The target was a thiol reductase thioredoxin from Salipaludibacillus.

Target sequence: MKKIDSREQLLNKLNTEPQIWVYFYAPMCGTCEIARSFIKMVEQVRENEFVHEVDLNFLKNEAFQWEVQSVPCLIYFERGEPQKKLYAFESVSTVFEFTSDQNSAKKGD

Starting nanobody, numbered sequentially along the chain: QVQLQESGGGLVQAGGSLRLSCAASGFTFTDYLMGWYRQAPGKEREFVAWISSSGIALYADSVKGRFTISRDNAKNTVYLQMNSLKPEDTAVYYCARRLSRRPPSPTYWGQGTQVTVSS

Folding the sequences together gives this model.
Amino acid sequence: MKKIDSREQLLNKLNTEPQIWVYFYAPMCGTCEIARSFIKMVEQVRENEFVHEVDLNFLKNEAFQWEVQSVPCLIYFERGEPQKKLYAFESVSTVFEFTSDQNSAKKGD
Amino acid sequence: QVQLQESGGGLVQAGGSLRLSCAASGFTFTDYLMGWYRQAPGKEREFVAWISSSGIALYADSVKGRFTISRDNAKNTVYLQMNSLKPEDTAVYYCARRLSRRPPSPTYWGQGTQVTVSS
Repeated sequence: MKKIDSREQLLNKLNTEPQIWVYFYAPMCGTCEIARSFIKMVEQVRENEFVHEVDLNFLKNEAFQWEVQSVPCLIYFERGEPQKKLYAFESVSTVFEFTSDQNSAKKGD
Repeated sequence: QVQLQESGGGLVQAGGSLRLSCAASGFTFTDYLMGWYRQAPGKEREFVAWISSSGIALYADSVKGRFTISRDNAKNTVYLQMNSLKPEDTAVYYCARRLSRRPPSPTYWGQGTQVTVSS
């Protein structure tokens, strides 16, 4: 995962990237480490480091605006807007399917 | 014309082994993740395994340590070696592909091959 070190860095990426995956964590969060390991495994099989990670403590107003209820949380953004969220990191399969296409069906159905 | 043709399904006793094959054509094989899903009667299709063009594999927890996915990029073929088979592994097994470098991407499915594990 690519680390985002500030609120301003995240907001700049949301403004400039049409599609972005953002993983929200906090310090001293054991379940966040499990979720991080699953995301890294998905990035390895895709051979693409496409997820950005950020400490939710940098983002108090944005956490409220995006209705981030807890950490760990993975959000898919389009054009700076949250489209879907994952809170239950039950398995690597859960993360792999969440980061796949929206419907998992053949396009054009 | 994209084609995924599964083979190697059949009837096997519990504790036995089976090897599935999927022959792929109509696309640049090394641009895609290749994988296997399965669907038991009355259940949703579920993830089994995926493999990258360079051989990095990902498994569902229910099959980890028993199943091995592999691919032969020269033959445009993906395999699923299934060991220590259990009756709960009974399902139709589908070959699948996804574009490897740009999620999200659509999944294309094969026709499926039946695997039946008897006790």

Every structure and binding outcome described here came from prediction, with nothing measured experimentally.

## Mutant 1: I56A

The CDR2 mutation I56A was predicted to impair binding, so the starting design remained the baseline. Binder I56 had rested against Q44 and V45 on a target helix, whereas the alanine mutant could not be placed reliably on the target. A methyl group was probably too short to supply the same nonpolar contact.

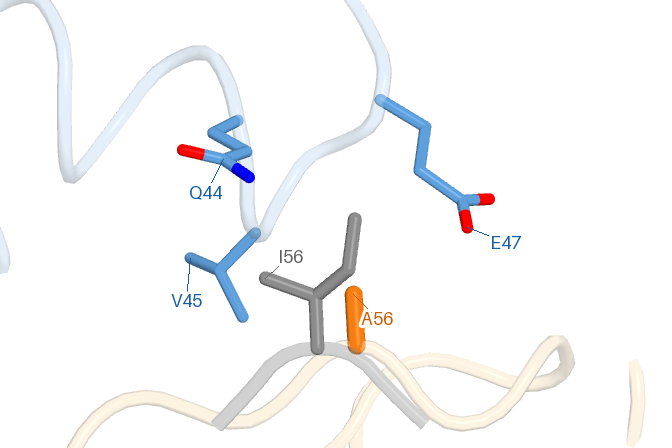
I56A beside target Q44, V45 and E47, with the old side chain in gray, the new one in orange and target residues in blue. These views use one predicted model apiece and draw its polar contacts as dashes; the text counts only contacts that most of the models share.

## Mutant 2: R98K

With R98K in CDR3, the nanobody was predicted to bind more tightly, and this mutant became the baseline. The arginine had formed a salt bridge with target E97 but lay near the like-charged target R46. Lysine stayed near R46, kept a hydrogen bond to target S100 and traded the salt bridge for packing against target F96. Binder P103 and P104 also reached target W21, and binder S105 gained a backbone hydrogen bond with target D101, suggesting a better-seated loop.

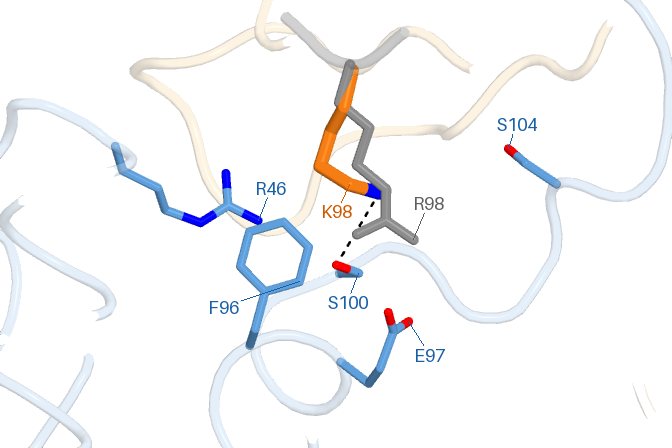
R98K among target R46, F96, E97 and S100.

## Mutant 3: Y108V

Y108V, in CDR3, came out behind in the prediction and was dropped. The baseline tyrosine lay against K107 and G108 near the target's C terminus. With valine, no dependable binding mode emerged, perhaps because a short, branched side chain could not offer this tail the broad surface of an aromatic ring.

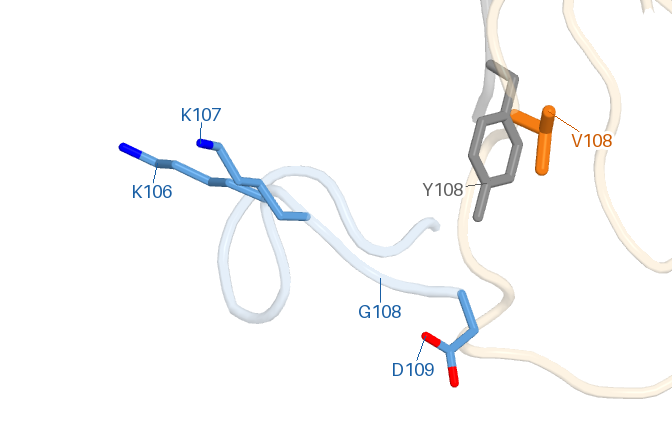
Y108V next to target K106, K107, G108 and D109.

## Mutant 4: L33D

Introducing L33D into CDR1 was predicted to destabilize the complex, and leucine was retained. It had contacted target V45, R46 and F96, while the mutant's position on the target was uncertain. Although aspartate could in principle pair with R46, stripping water from a carboxylate beside valine and phenylalanine was likely too costly.

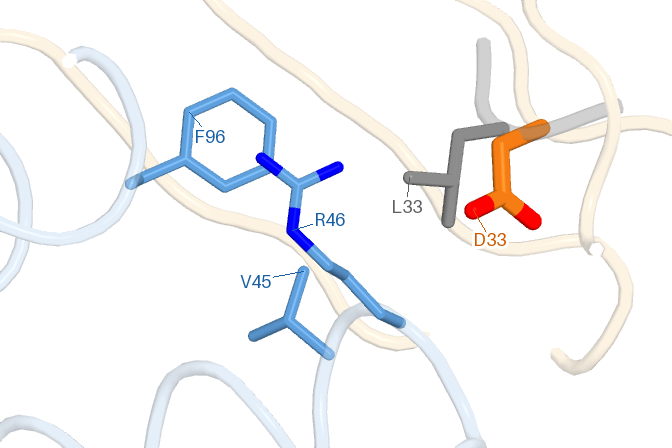
L33D facing target V45, R46 and F96.

## Mutant 5: L99S and P104A

The CDR3 double mutant L99S/P104A was predicted to bind more weakly, and neither mutation was kept. Binder L99 had only grazed target R46, whereas binder P104 had lain against target W21 and Y76. The mutant gave no trustworthy docking geometry. Reduced contact with these aromatic rings or a looser loop could have been responsible, but the two mutations' effects could not be separated.

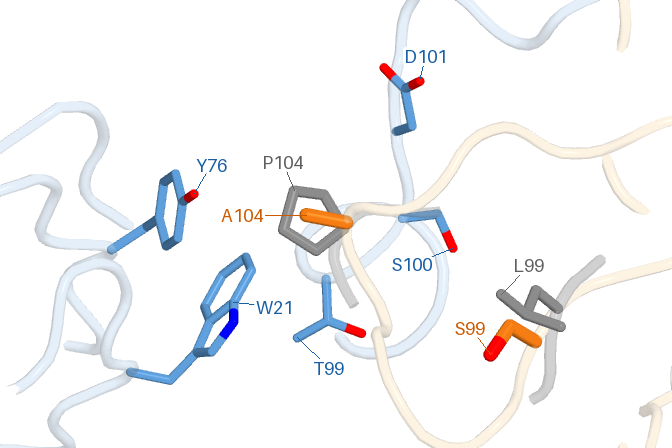
L99S and P104A, shown with target W21, Y76, T99, S100 and D101.

## Mutant 6: T107H

T107H in CDR3 was predicted to impair binding severely and was discarded. The threonine had hydrogen-bonded to target S104 through its backbone, and the histidine mutant could not be positioned with confidence. Because histidine has the same backbone groups, that contact alone did not explain so large a loss.

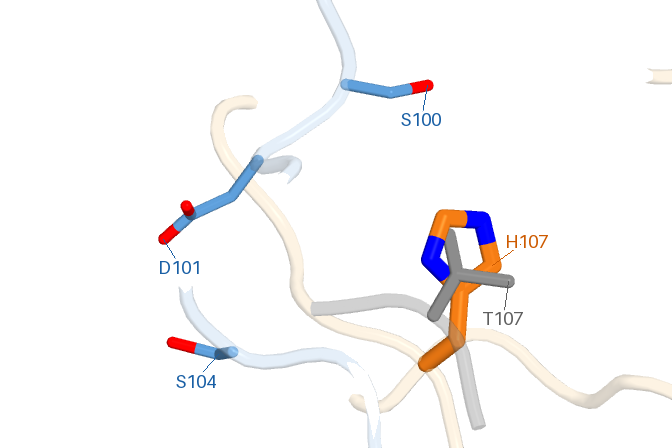
T107H near target S100, D101 and S104.

## Mutant 7: R101G

R101G, in CDR3, came out ahead in the prediction and joined R98K in the baseline. The arginine backbone had hydrogen-bonded to target N48; glycine instead paired with the backbone of target R46. Binder R102 gained a salt bridge to target E17 and a hydrogen bond to the target Q19 backbone, while binder L33 lost contact with target V45. Glycine's conformational freedom may have let the loop approach the end of the target helix more comfortably.

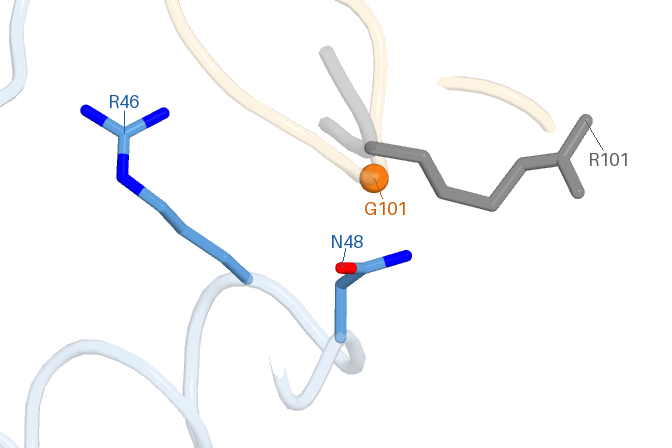
R101G alongside target R46 and N48.

## Mutant 8: P103W

The CDR3 mutation P103W was predicted to destabilize the complex greatly, so proline stayed. It had nestled among target W21, R46, F50 and T99, with a backbone hydrogen bond to W21. Tryptophan contacted target W21 and Y76 and hydrogen-bonded to the T99 backbone, but no longer touched R46 or F50. Binder P104 lost its contact with Y76, and binder R102 lost its polar links, although binder S52 reached target V45. The indole was probably too bulky for the proline's niche.

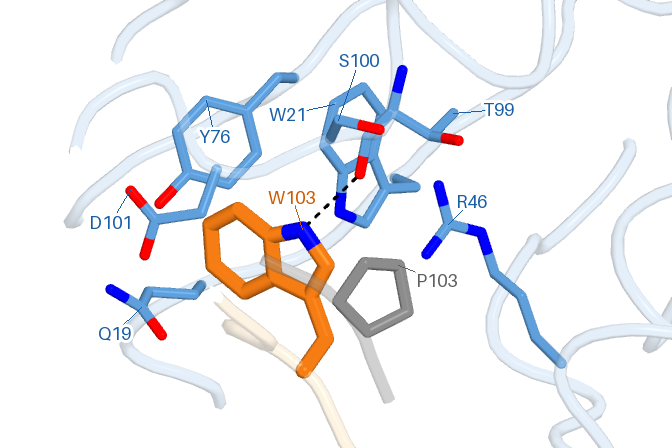
P103W with target W21, R46, Y76 and T99.

## Mutant 9: G101E

G101E fell far behind the baseline in the prediction, and glycine was kept. The backbone hydrogen bond to target R46 disappeared, and the glutamate merely brushed target N48. A new contact between binder W109 and target K107 did not compensate. Since glycine outperformed both a positive and a negative residue here, small size or backbone flexibility seemed to matter more than charge.

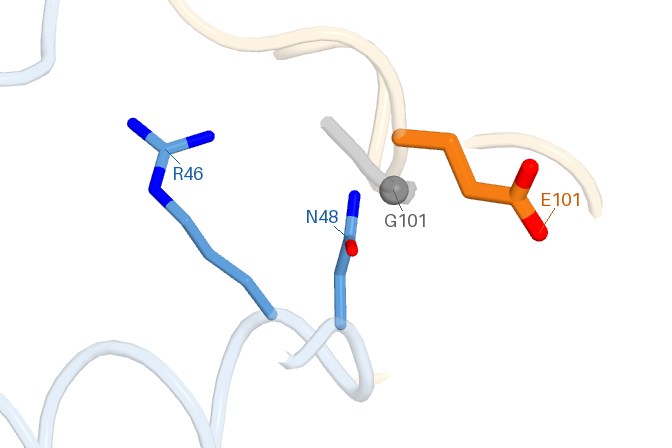
G101E beside target R46 and N48.

## Mutant 10: R102H

Predicted binding was essentially unchanged by R102H in CDR3, and the baseline kept arginine. Histidine gave up the salt bridge to target E17 and the hydrogen bond to target Q19, leaning on target F50 instead. The backbone bond between binder G101 and target R46 was also lost. Either the new packing offset these losses, or the polar links had contributed little.

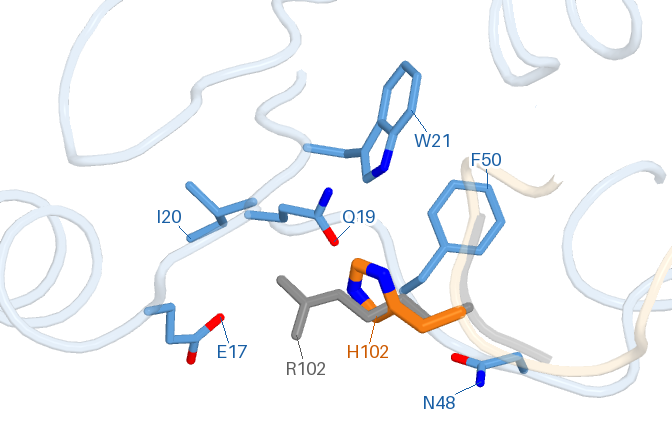
R102H amid target E17, Q19, W21, N48 and F50.

## Mutant 11: S54D

With S54D in CDR2, the nanobody was predicted to bind far more weakly, and the mutation was dropped. Serine had hydrogen-bonded to target E47. Aspartate found no consistent partner, and the nanobody adopted a different pose. Replacing a hydroxyl donor with a negative charge next to a glutamate plausibly turned attraction into repulsion.

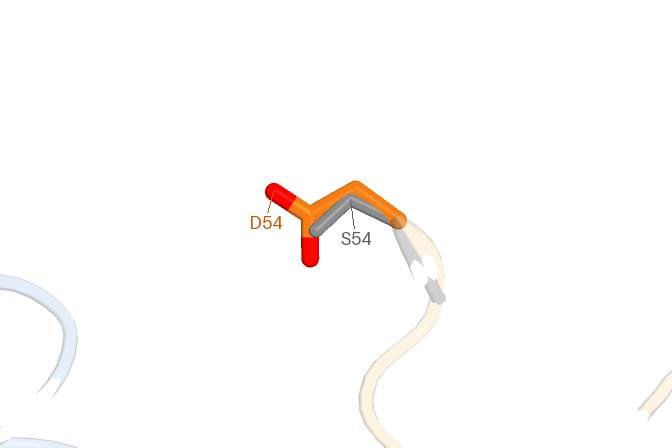
S54D with the old binder superimposed on the new pose, where no target residue is near enough to be drawn.

## Mutant 12: W50I and S52N

Together, the CDR2 mutations W50I and S52N were predicted to stabilize the complex, and both entered the baseline. Isoleucine preserved the tryptophan's contact with target F96. Asparagine exchanged the serine's hydrogen bond to target E47 for one to the target V45 backbone, and lay against both residues. Binder L58 also reached target V42, and binder K98 was no longer close to the positive target R46. Closer fit to the helix and less repulsion may both have helped, but neither mutation was tested alone.

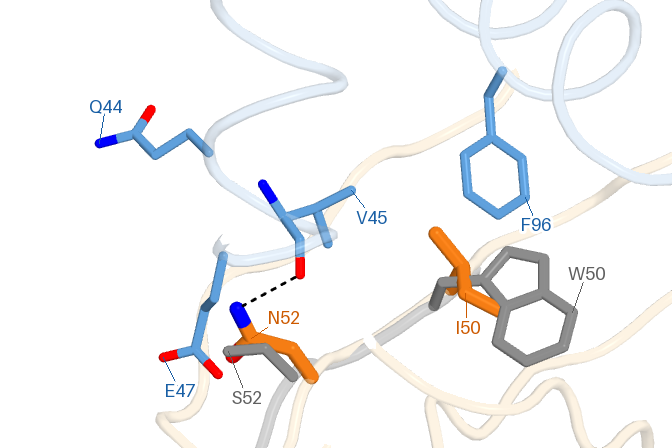
W50I and S52N opposite target Q44, V45, E47 and F96.

## Mutant 13: P104I

P104I in CDR3 was predicted to impair binding and was not carried forward. In this baseline the proline touched target Y76, and isoleucine added target W21 and D101. Binder G101 gained a hydrogen bond to target N48, and binder Y108 met target K107. However, binder R102 lost its links to target E17 and Q19, and binder P103 lost its backbone bond to W21. The extra packing apparently did not repay this rearrangement.

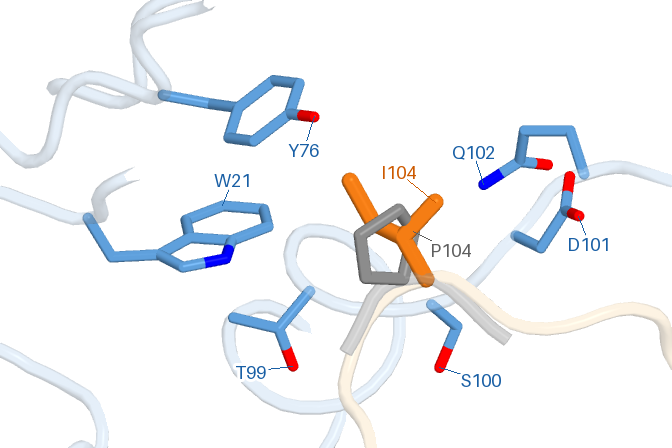
P104I near target W21, Y76, T99 and D101.

## Mutant 14: P104L

At the same position, P104L was predicted to improve binding and was added to the baseline. Leucine extended the proline's contact with target Y76 to target W21 and S100, and its backbone hydrogen-bonded to that of target T99. Binder G101, R102 and P103 underwent the same contact changes as with isoleucine, which pointed to side-chain shape as the difference. Branching farther from the main chain may have let leucine reach the aromatic rings while also allowing the backbone pairing.

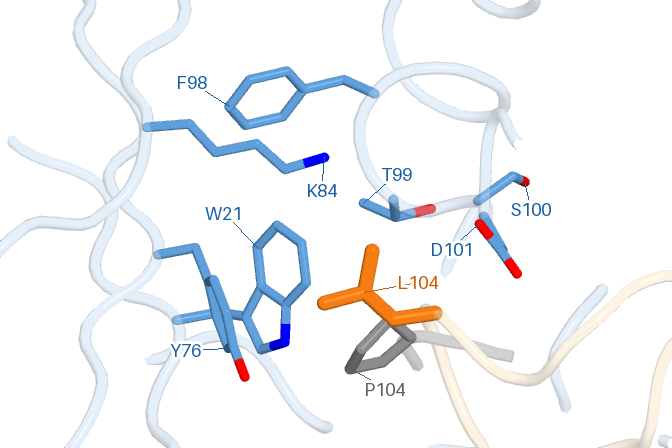
P104L near target W21, Y76, T99 and S100.

## Mutant 15: P106N

The CDR3 mutant P106N came out about level in the prediction, leaving the baseline as it was. Proline had made only glancing contact with target D101 and A105, and asparagine likewise just skimmed D101. Binder T107 gained a backbone hydrogen bond to D101 without evident benefit. Binder position 106 appeared to be peripheral.

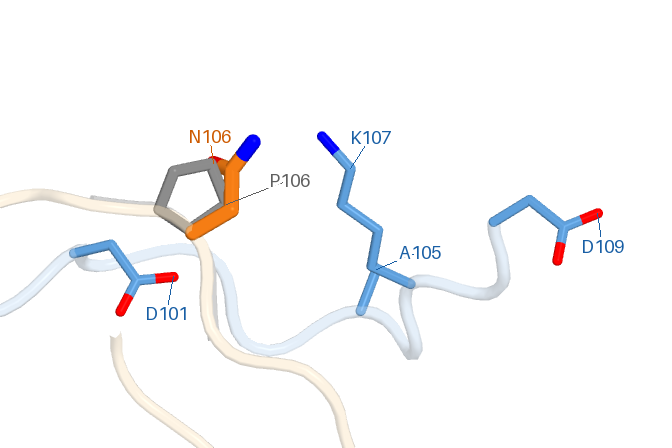
P106N with target D101, A105, K107 and D109.

## Mutant 16: N52K

N52K in CDR2 was predicted to destabilize the complex sharply, and asparagine was retained. In the baseline it hydrogen-bonded to the backbones of target Q44 and V45 and rested against target V45 and E47. No reliable complex was obtained with lysine, whose long, charged side chain probably could not reproduce the compact amide's fit against the helix.

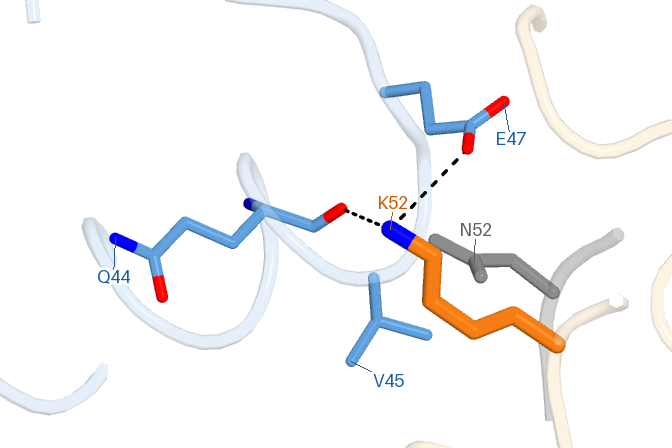
N52K beside target Q44, V45 and E47.

## Final design and target preferences

The best design was mutant 14, which carried W50I, S52N, R98K, R101G and P104L. It was predicted to bind far more tightly than the starting nanobody, and its interface was modelled with confidence.

Final sequence: QVQLQESGGGLVQAGGSLRLSCAASGFTFTDYLMGWYRQAPGKEREFVAIINSSGIALYADSVKGRFTISRDNAKNTVYLQMNSLKPEDTAVYYCARKLSGRPLSPTYWGQGTQVTVSS

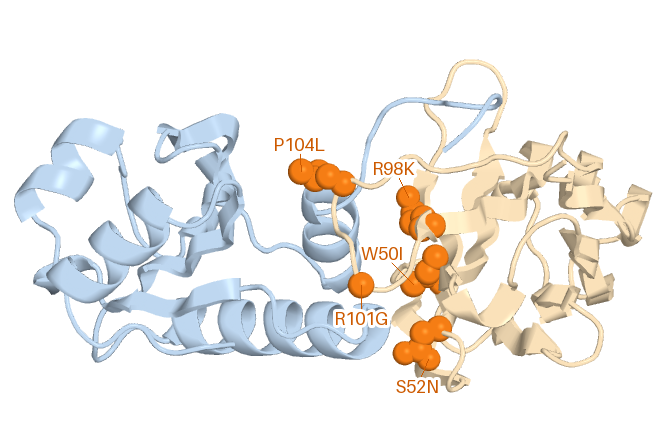
The final complex, with the target in pale blue, the binder in pale orange and side chains that differ from the start as orange spheres.

The predictions favored a largely nonpolar surface around target F96, formed by binder L33, F47, I50, L58 and the side chain of K98, with framework Y37 hydrogen-bonding to target E97. Along target Q44 to E47, they favored a sizeable hydrophobic residue at binder position 56 and compact, neutral hydrogen-bonding residues at 52 and 54. In CDR3, they preferred glycine at 101 against the target R46 backbone, proline at 103 against target W21 and F50, and leucine at 104 against target W21 and Y76.

The predictions argued against aspartate at binder positions 33 and 54, lysine at 52, long charged residues at 101, tryptophan at 103 and isoleucine at 104. They also disfavored shortening binder I56 or Y108 and replacing T107 with histidine, whereas binder positions 102 and 106 each tolerated the one substitution tried.